Reading a minibinder's interface with an SCP2 domain

Our starting design is a helical minibinder of 77 residues, set against an SCP2 sterol-binding domain-containing protein from a Betaproteobacteria bacterium.

Target: MIERLAERVNGDPAIVRWGREMHETFMLEVGKTQYLVTVRAGLIERVEKGPFAMRSWRFAIRASEQCWAQFWRSPPAPGWHDLFALLRRGEVKLEGDQRVLWAYLLYLKLALAALRQ

Starting binder: MTEEEIKRGEKRLKELVEGQGLKSIDEKVEVIAEFAKDDPELLAGFVAYLYEDSGKSLEEIIEIIKRVLKRAEELEQ

All structures and outcomes here are model predictions, and experiments might tell a different story.

The binder's first helix meets target Leu87 and Arg88, its third lies against target Phe84 and Trp102, and its fourth runs across the target's Arg99 to Leu106 stretch, also reaching Trp18 and Glu21. Each mutant is built on the current lead, the best design so far, and compared with it. Replacements always refer to binder residues.

Q: I'm curious: do Glu3Tyr and Ile6Trp leave the target bound more firmly than the starting design does?

A: No, far less firmly by prediction, and no reliable binding arrangement emerges. In the first helix, Glu3 forms a salt bridge with target Arg88, while Ile6 rests on target Leu87 and Arg88. Two large aromatic rings may be too much for this edge, though their effects cannot be separated.

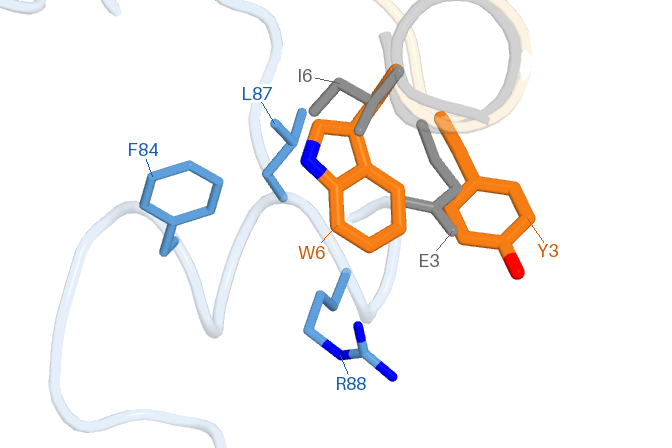
Glu3Tyr and Ile6Trp near target Phe84, Leu87 and Arg88, with old side chains gray, new ones orange and target residues blue. The close-ups each come from a single predicted structure, whose polar contacts are dashed; a bond that most other predictions lack is treated as absent in the text.

Q: How would you characterise the effect of Pro40Asp and Leu43Ile on binding?

A: Strongly unfavourable in the model, which cannot place the binder with confidence. Both sit in the third helix, where Pro40 has no lasting target contact and Leu43 lies against target Arg99 and Trp102. Isoleucine branches closer to the backbone and may fit differently, while losing proline could alter the start of the helix.

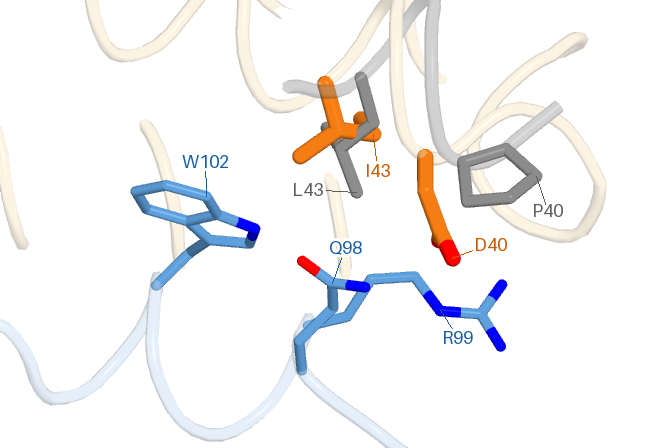
Pro40Asp and Leu43Ile with target Gln98, Arg99 and Trp102.

Q: Would Gln20Arg, Ala44Phe and Ile62Gly make the binder better?

A: Probably, yes: predicted binding improves, and this becomes the current lead. In the third helix, Ala44 only grazes target Trp102, whereas Phe44 nestles against target Phe84, Leu87, Arg88 and Trp102. Filling that largely hydrophobic patch is a plausible source of the gain, though it is not tested alone.

Position 20 makes no steady contact either way. In the fourth helix, Gly62 gives up isoleucine's packing on target Leu105 and Leu106 and just brushes Trp102 and Ala103. Elsewhere, binder Lys37, Leu43 and Glu52 pick up contacts, while Met1 and Glu3 lose their hold.

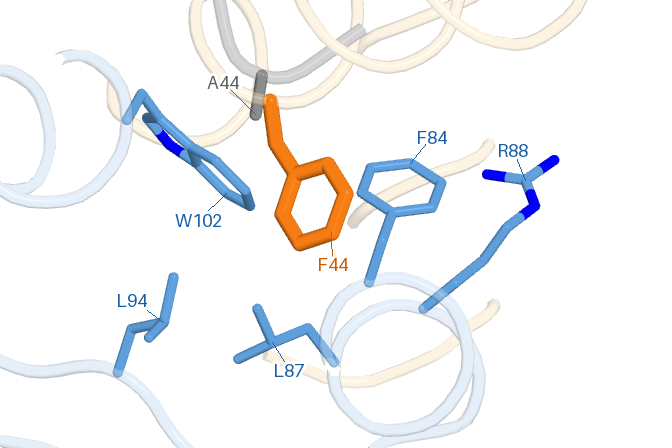
Ala44Phe among target Phe84, Leu87, Arg88, Leu94 and Trp102.

Q: Does the mutant with Glu52Asn and Lys66Glu gain or lose affinity?

A: It loses a great deal of predicted affinity. In the lead, Glu52 in the third helix pairs with target Arg88, and Lys66 in the fourth with target Glu21. The mutant docks differently, with Asn52 on target Trp18 and Glu66 bridging to target Arg99. The original charge pairs may help set the binder's orientation.

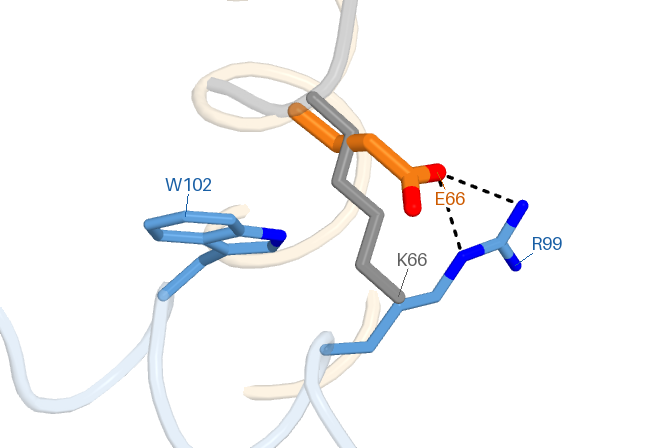
Lys66Glu with target Arg99 and Trp102, the old binder laid onto the mutant's pose.

Q: Do Glu10Tyr and Glu52Trp give a firmer hold on the target than the current lead has?

A: No, the computed hold is much weaker, with no dependable pose. Glu10, in the first helix, and Glu52 both form salt bridges with target Arg88. Neutral aromatics remove both negative charges and add bulk beside the arginine, either of which could matter.

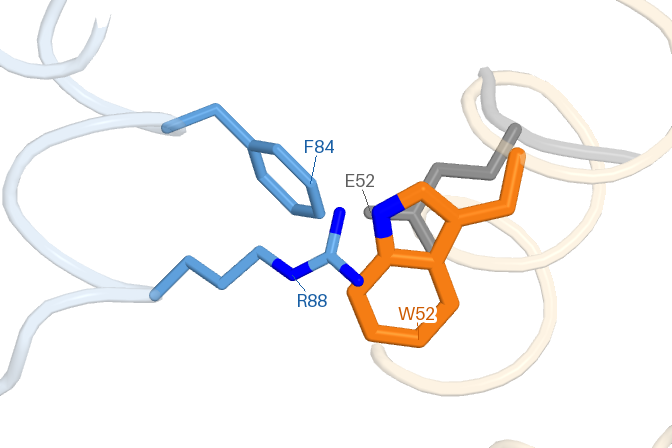
Glu52Trp beside target Phe84 and Arg88.

Q: What effect do Glu10Asp and Gly62Trp have on binding?

A: A very unfavourable one is predicted, and the binder's placement becomes uncertain. Aspartate keeps the charge that pairs with target Arg88 but shortens its reach. Gly62 lies close to target Trp102 and Ala103, where there may be no room for tryptophan, even though isoleucine fits in the starting design.

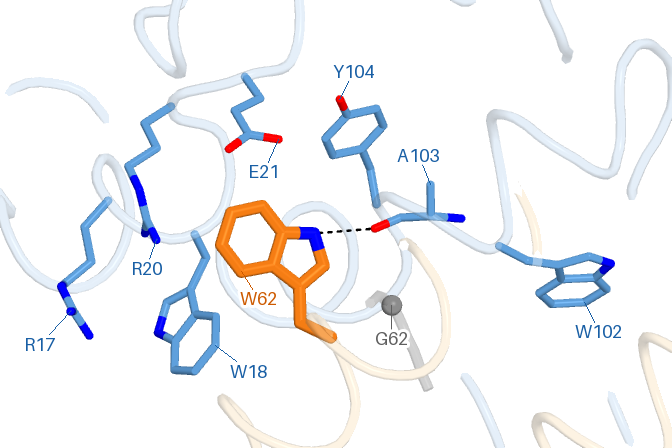
Gly62Trp near target Trp18, Glu21, Trp102, Ala103 and Tyr104.

Q: Would Phe44Glu and Glu59Asp improve the binder?

A: Probably not; it looks far worse, and the model finds no convincing complex. Phe44Glu puts a charge where a ring sat among target Phe84, Leu87 and Trp102, which is likely costly. Glu59Asp is milder chemistry, but it shortens a fourth-helix side chain resting on target Trp18 and may contribute.

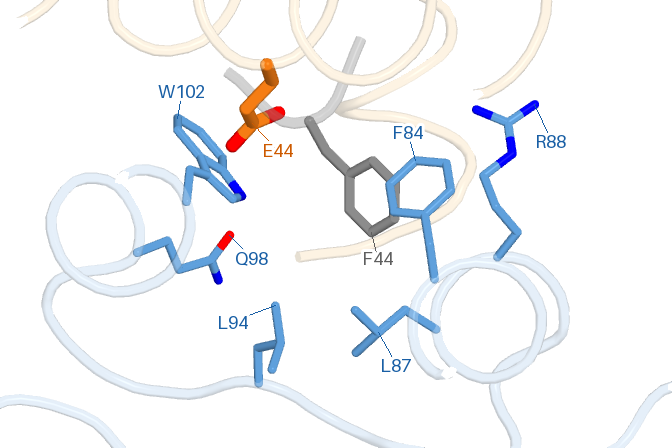
Phe44Glu with target Phe84, Leu87, Arg88 and Trp102.

Q: Is affinity gained or lost with Glu10Tyr and Lys66Leu?

A: Predicted affinity falls sharply, and no trustworthy pose remains. Tyrosine cannot keep Glu10's salt bridge with target Arg88. Lys66 pairs with target Glu21 and leans on target Tyr104; leucine could offer some of that packing, but none of the charge.

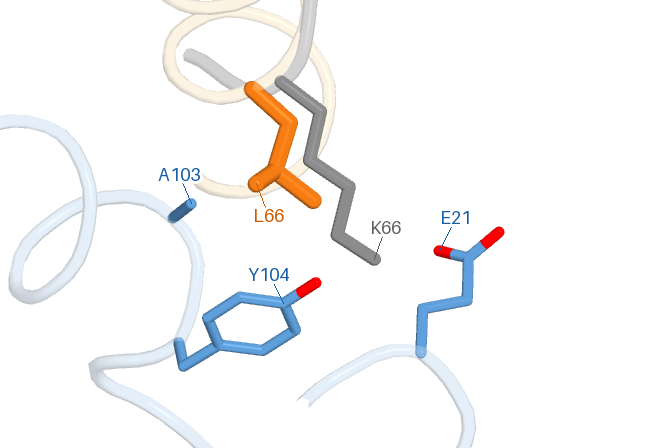
Lys66Leu near target Glu21, Ala103 and Tyr104, the mutant laid onto the lead's pose.

Q: I'd like to know whether Ala48Arg and Ala72Leu leave the target more firmly bound.

A: No, much less firmly in the model. Both alanines only skim the target. Arg48, in the third helix, now presses on target Phe84 and Arg88, and Leu72, in the fourth, on target Arg99. But this puts two positive charges together, the binder shifts, and Glu10 loses its salt bridge to target Arg88. Repulsion or crowding may outweigh the added packing.

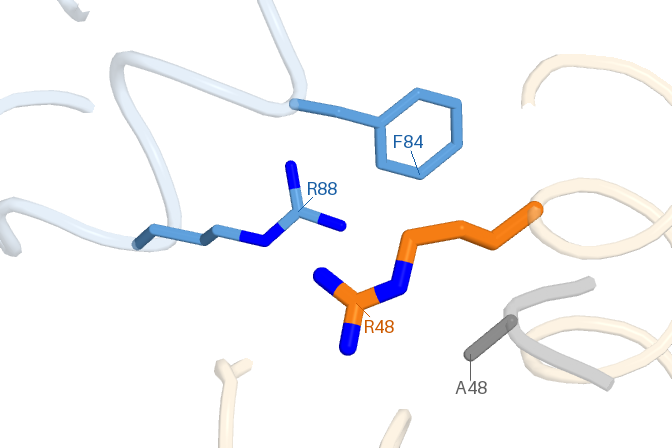
Ala48Arg beside target Phe84 and Arg88.

Q: How do Ile6Val and Glu10Lys affect binding?

A: Favourably: predicted binding improves, and both enter the current lead. Val6 still rests on target Arg88, while Lys10 trades a salt bridge for a like charge near that arginine. Binder Glu3 regains its own bridge to it, perhaps compensating, but Phe44 and Ile65 each lose some packing. The contacts do not really explain the gain.

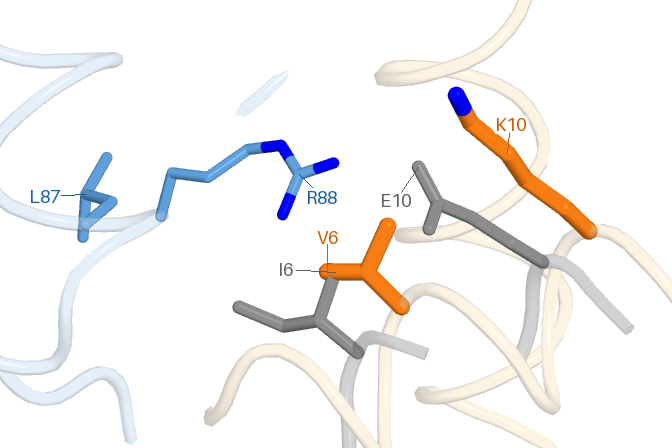
Ile6Val and Glu10Lys near target Leu87 and Arg88.

Q: Would Ser24Thr and Lys28Met make a better binder?

A: Probably not; the prediction is worse. Position 24 is in a loop and position 28 in the second helix, and neither has a steady target contact before or after. The interface offers no explanation, though an effect on the binder's own fold is possible.

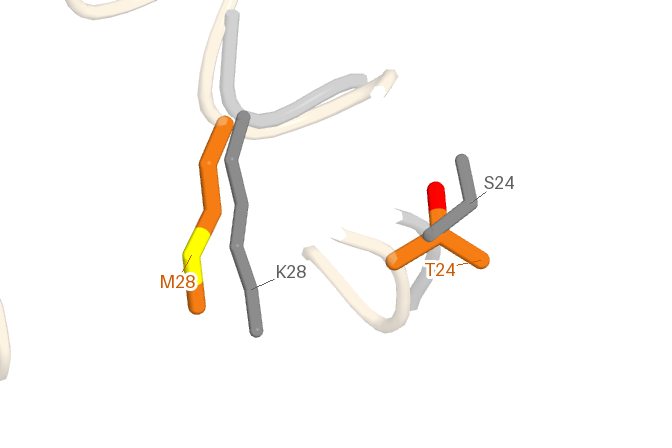
Ser24Thr and Lys28Met, with no target residue close enough to be drawn.

Q: Do Met1Pro and Leu69Tyr raise or lower affinity?

A: They lower predicted affinity greatly, leaving the docking unresolved. Met1, at the binder's tip, has no stable contact in this lead. Leu69, in the fourth helix, lies against target Arg99, and a longer, more rigid tyrosine may not fit there.

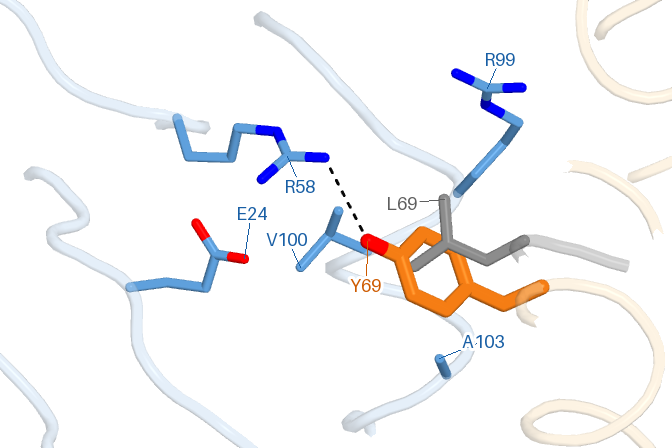
Leu69Tyr near target Arg58, Arg99, Val100 and Ala103.

Q: Is the target held more firmly with Lys10Glu and Gly45Ala?

A: Yes, by prediction, and this mutant becomes the current lead. Restoring Glu10 removes the like charge beside target Arg88, although the glutamate now only grazes it. Ala45 has no steady target contact, but alanine favours helices more than glycine does and may steady the third helix.

Binder Phe44 regains target Arg88, Ile65 regains target Arg99, and Met1 makes a backbone hydrogen bond with target Leu87. Binder Glu3 loses its salt bridge and Val6 its packing. Either replacement could account for the gain.

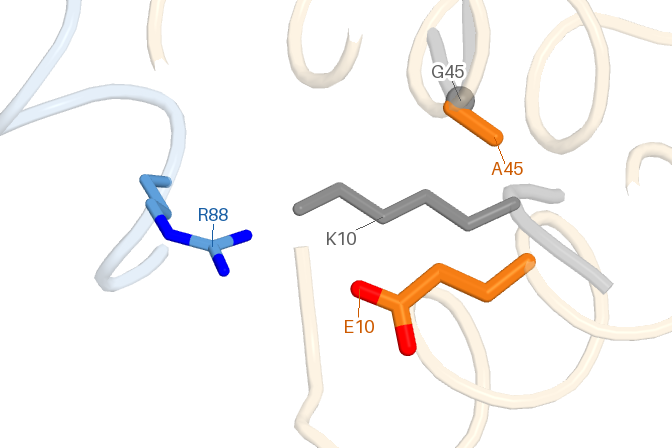
Lys10Glu and Gly45Ala with target Arg88.

Q: How would you describe the effect of Lys66Val and Leu69Asn?

A: Predicted binding suffers badly. Val66 gives up the salt bridge to target Glu21 and the packing on Tyr104, and merely brushes Ala103. Asn69 exchanges leucine's packing on target Arg99 and Val100 for a hydrogen bond to the Arg99 backbone. New polar contacts from binder Glu10 and Tyr51 apparently cannot make up the difference.

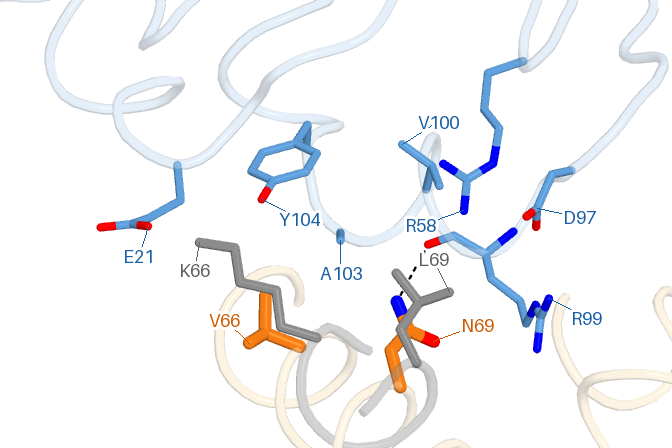
Lys66Val and Leu69Asn with target Glu21, Arg99, Val100, Ala103 and Tyr104.

Q: Would Leu43Phe and Ala48Glu be an improvement?

A: Probably not; the model rates it far worse. Phe43 keeps target Arg99 and Trp102 but loses Gln98. Glu48 packs against target Phe84 and forms a salt bridge with Arg88, yet binder Ala36 and Lys37 come away from target Arg99, and Met1 loses its hydrogen bond. Since both charges at position 48 appear in poorer mutants, size may be the issue.

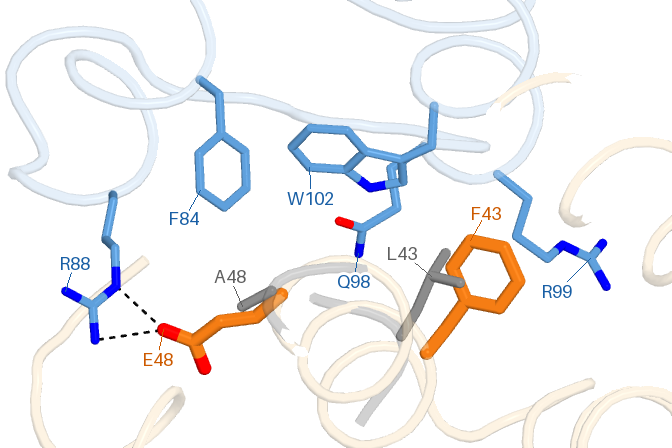
Leu43Phe and Ala48Glu with target Phe84, Arg88, Gln98, Arg99 and Trp102.

Q: Does the mutant with Glu10Asp and Leu69Glu gain or lose affinity?

A: It is expected to lose heavily. Asp10 grazes target Arg88 much as glutamate does. Glu69 still touches target Arg99, but loses Val100 and brings a negative charge near target Asp97. That makes position 69 the likelier cause.

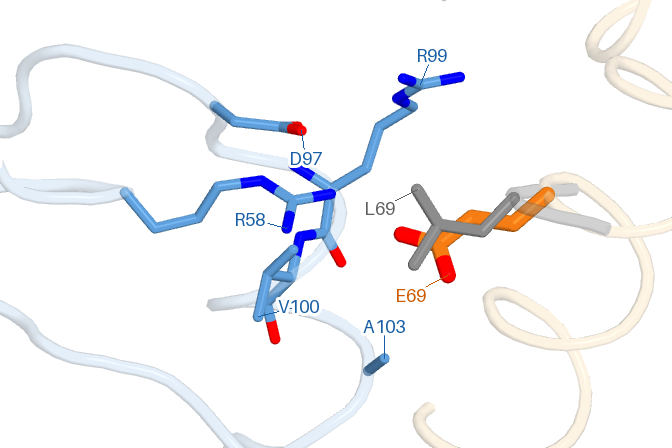
Leu69Glu near target Asp97, Arg99 and Val100.

Q: I'm curious whether Leu43Phe, Ala48Tyr and Ile61Tyr tighten the binder's hold.

A: No, the predicted hold is far weaker, with no credible pose. In the lead, Leu43 fits against target Gln98, Arg99 and Trp102, Ala48 skims target Phe84, and Ile61, in the fourth helix, skims target Trp102. The added rings may overcrowd the interface or the binder's own core.

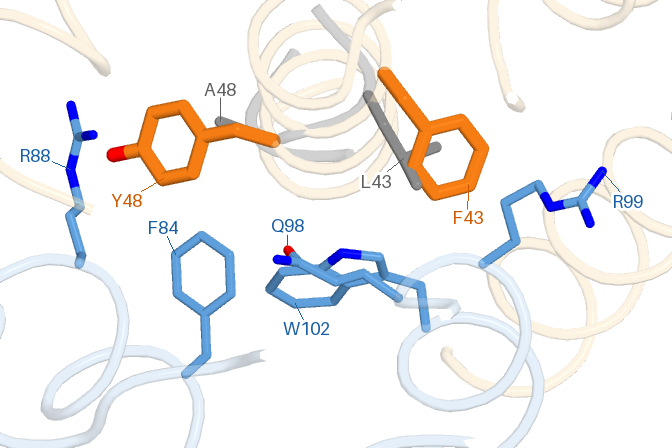
Leu43Phe and Ala48Tyr near target Phe84, Arg88, Gln98, Arg99 and Trp102, the mutant laid onto the lead's pose.

The best design overall is the lead that took up Lys10Glu and Gly45Ala. It differs from the start by Ile6Val, Gln20Arg, Ala44Phe, Gly45Ala and Ile62Gly, and is predicted to bind far better, with a confidently modelled interface.

Final binder: MTEEEVKRGEKRLKELVEGRGLKSIDEKVEVIAEFAKDDPELLFAFVAYLYEDSGKSLEEIGEIIKRVLKRAEELEQ

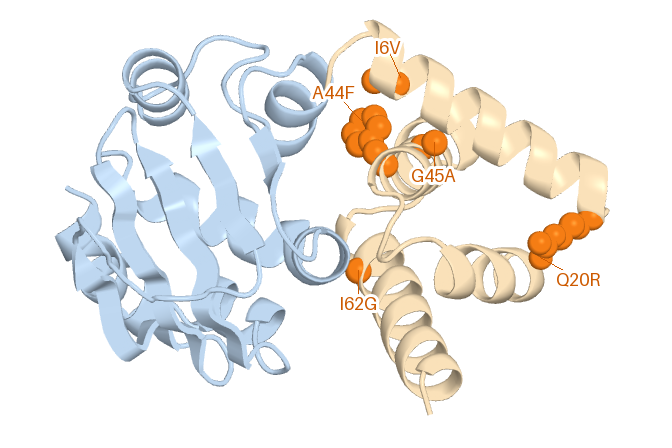
The final complex, target pale blue and binder pale orange, with side chains that differ from the start as orange spheres.

So what does this target want? Replacements always came in groups, so advice about any one position is an inference. The predictions favour a hydrophobic centre over target Phe84 and Trp102, made of an aromatic ring at binder position 44 with Leu43, Val47, Tyr51 and Ile65 around it. They also favour leucine at binder position 69, against target Arg99 and Val100. Flanking this, they favour an acid at binder position 52 for target Arg88 and a lysine at 66 for target Glu21. The first helix's salt bridges look more negotiable, as they come and go among the improved designs.

The predictions lean toward small residues at binder positions 48 and 62, and alanine at 45. They argue against charge at 44, polar side chains at 69 and large aromatics at 6, 10, 43, 52 or 62. An added contact or salt bridge seems worth little if it unsettles the packing already in place.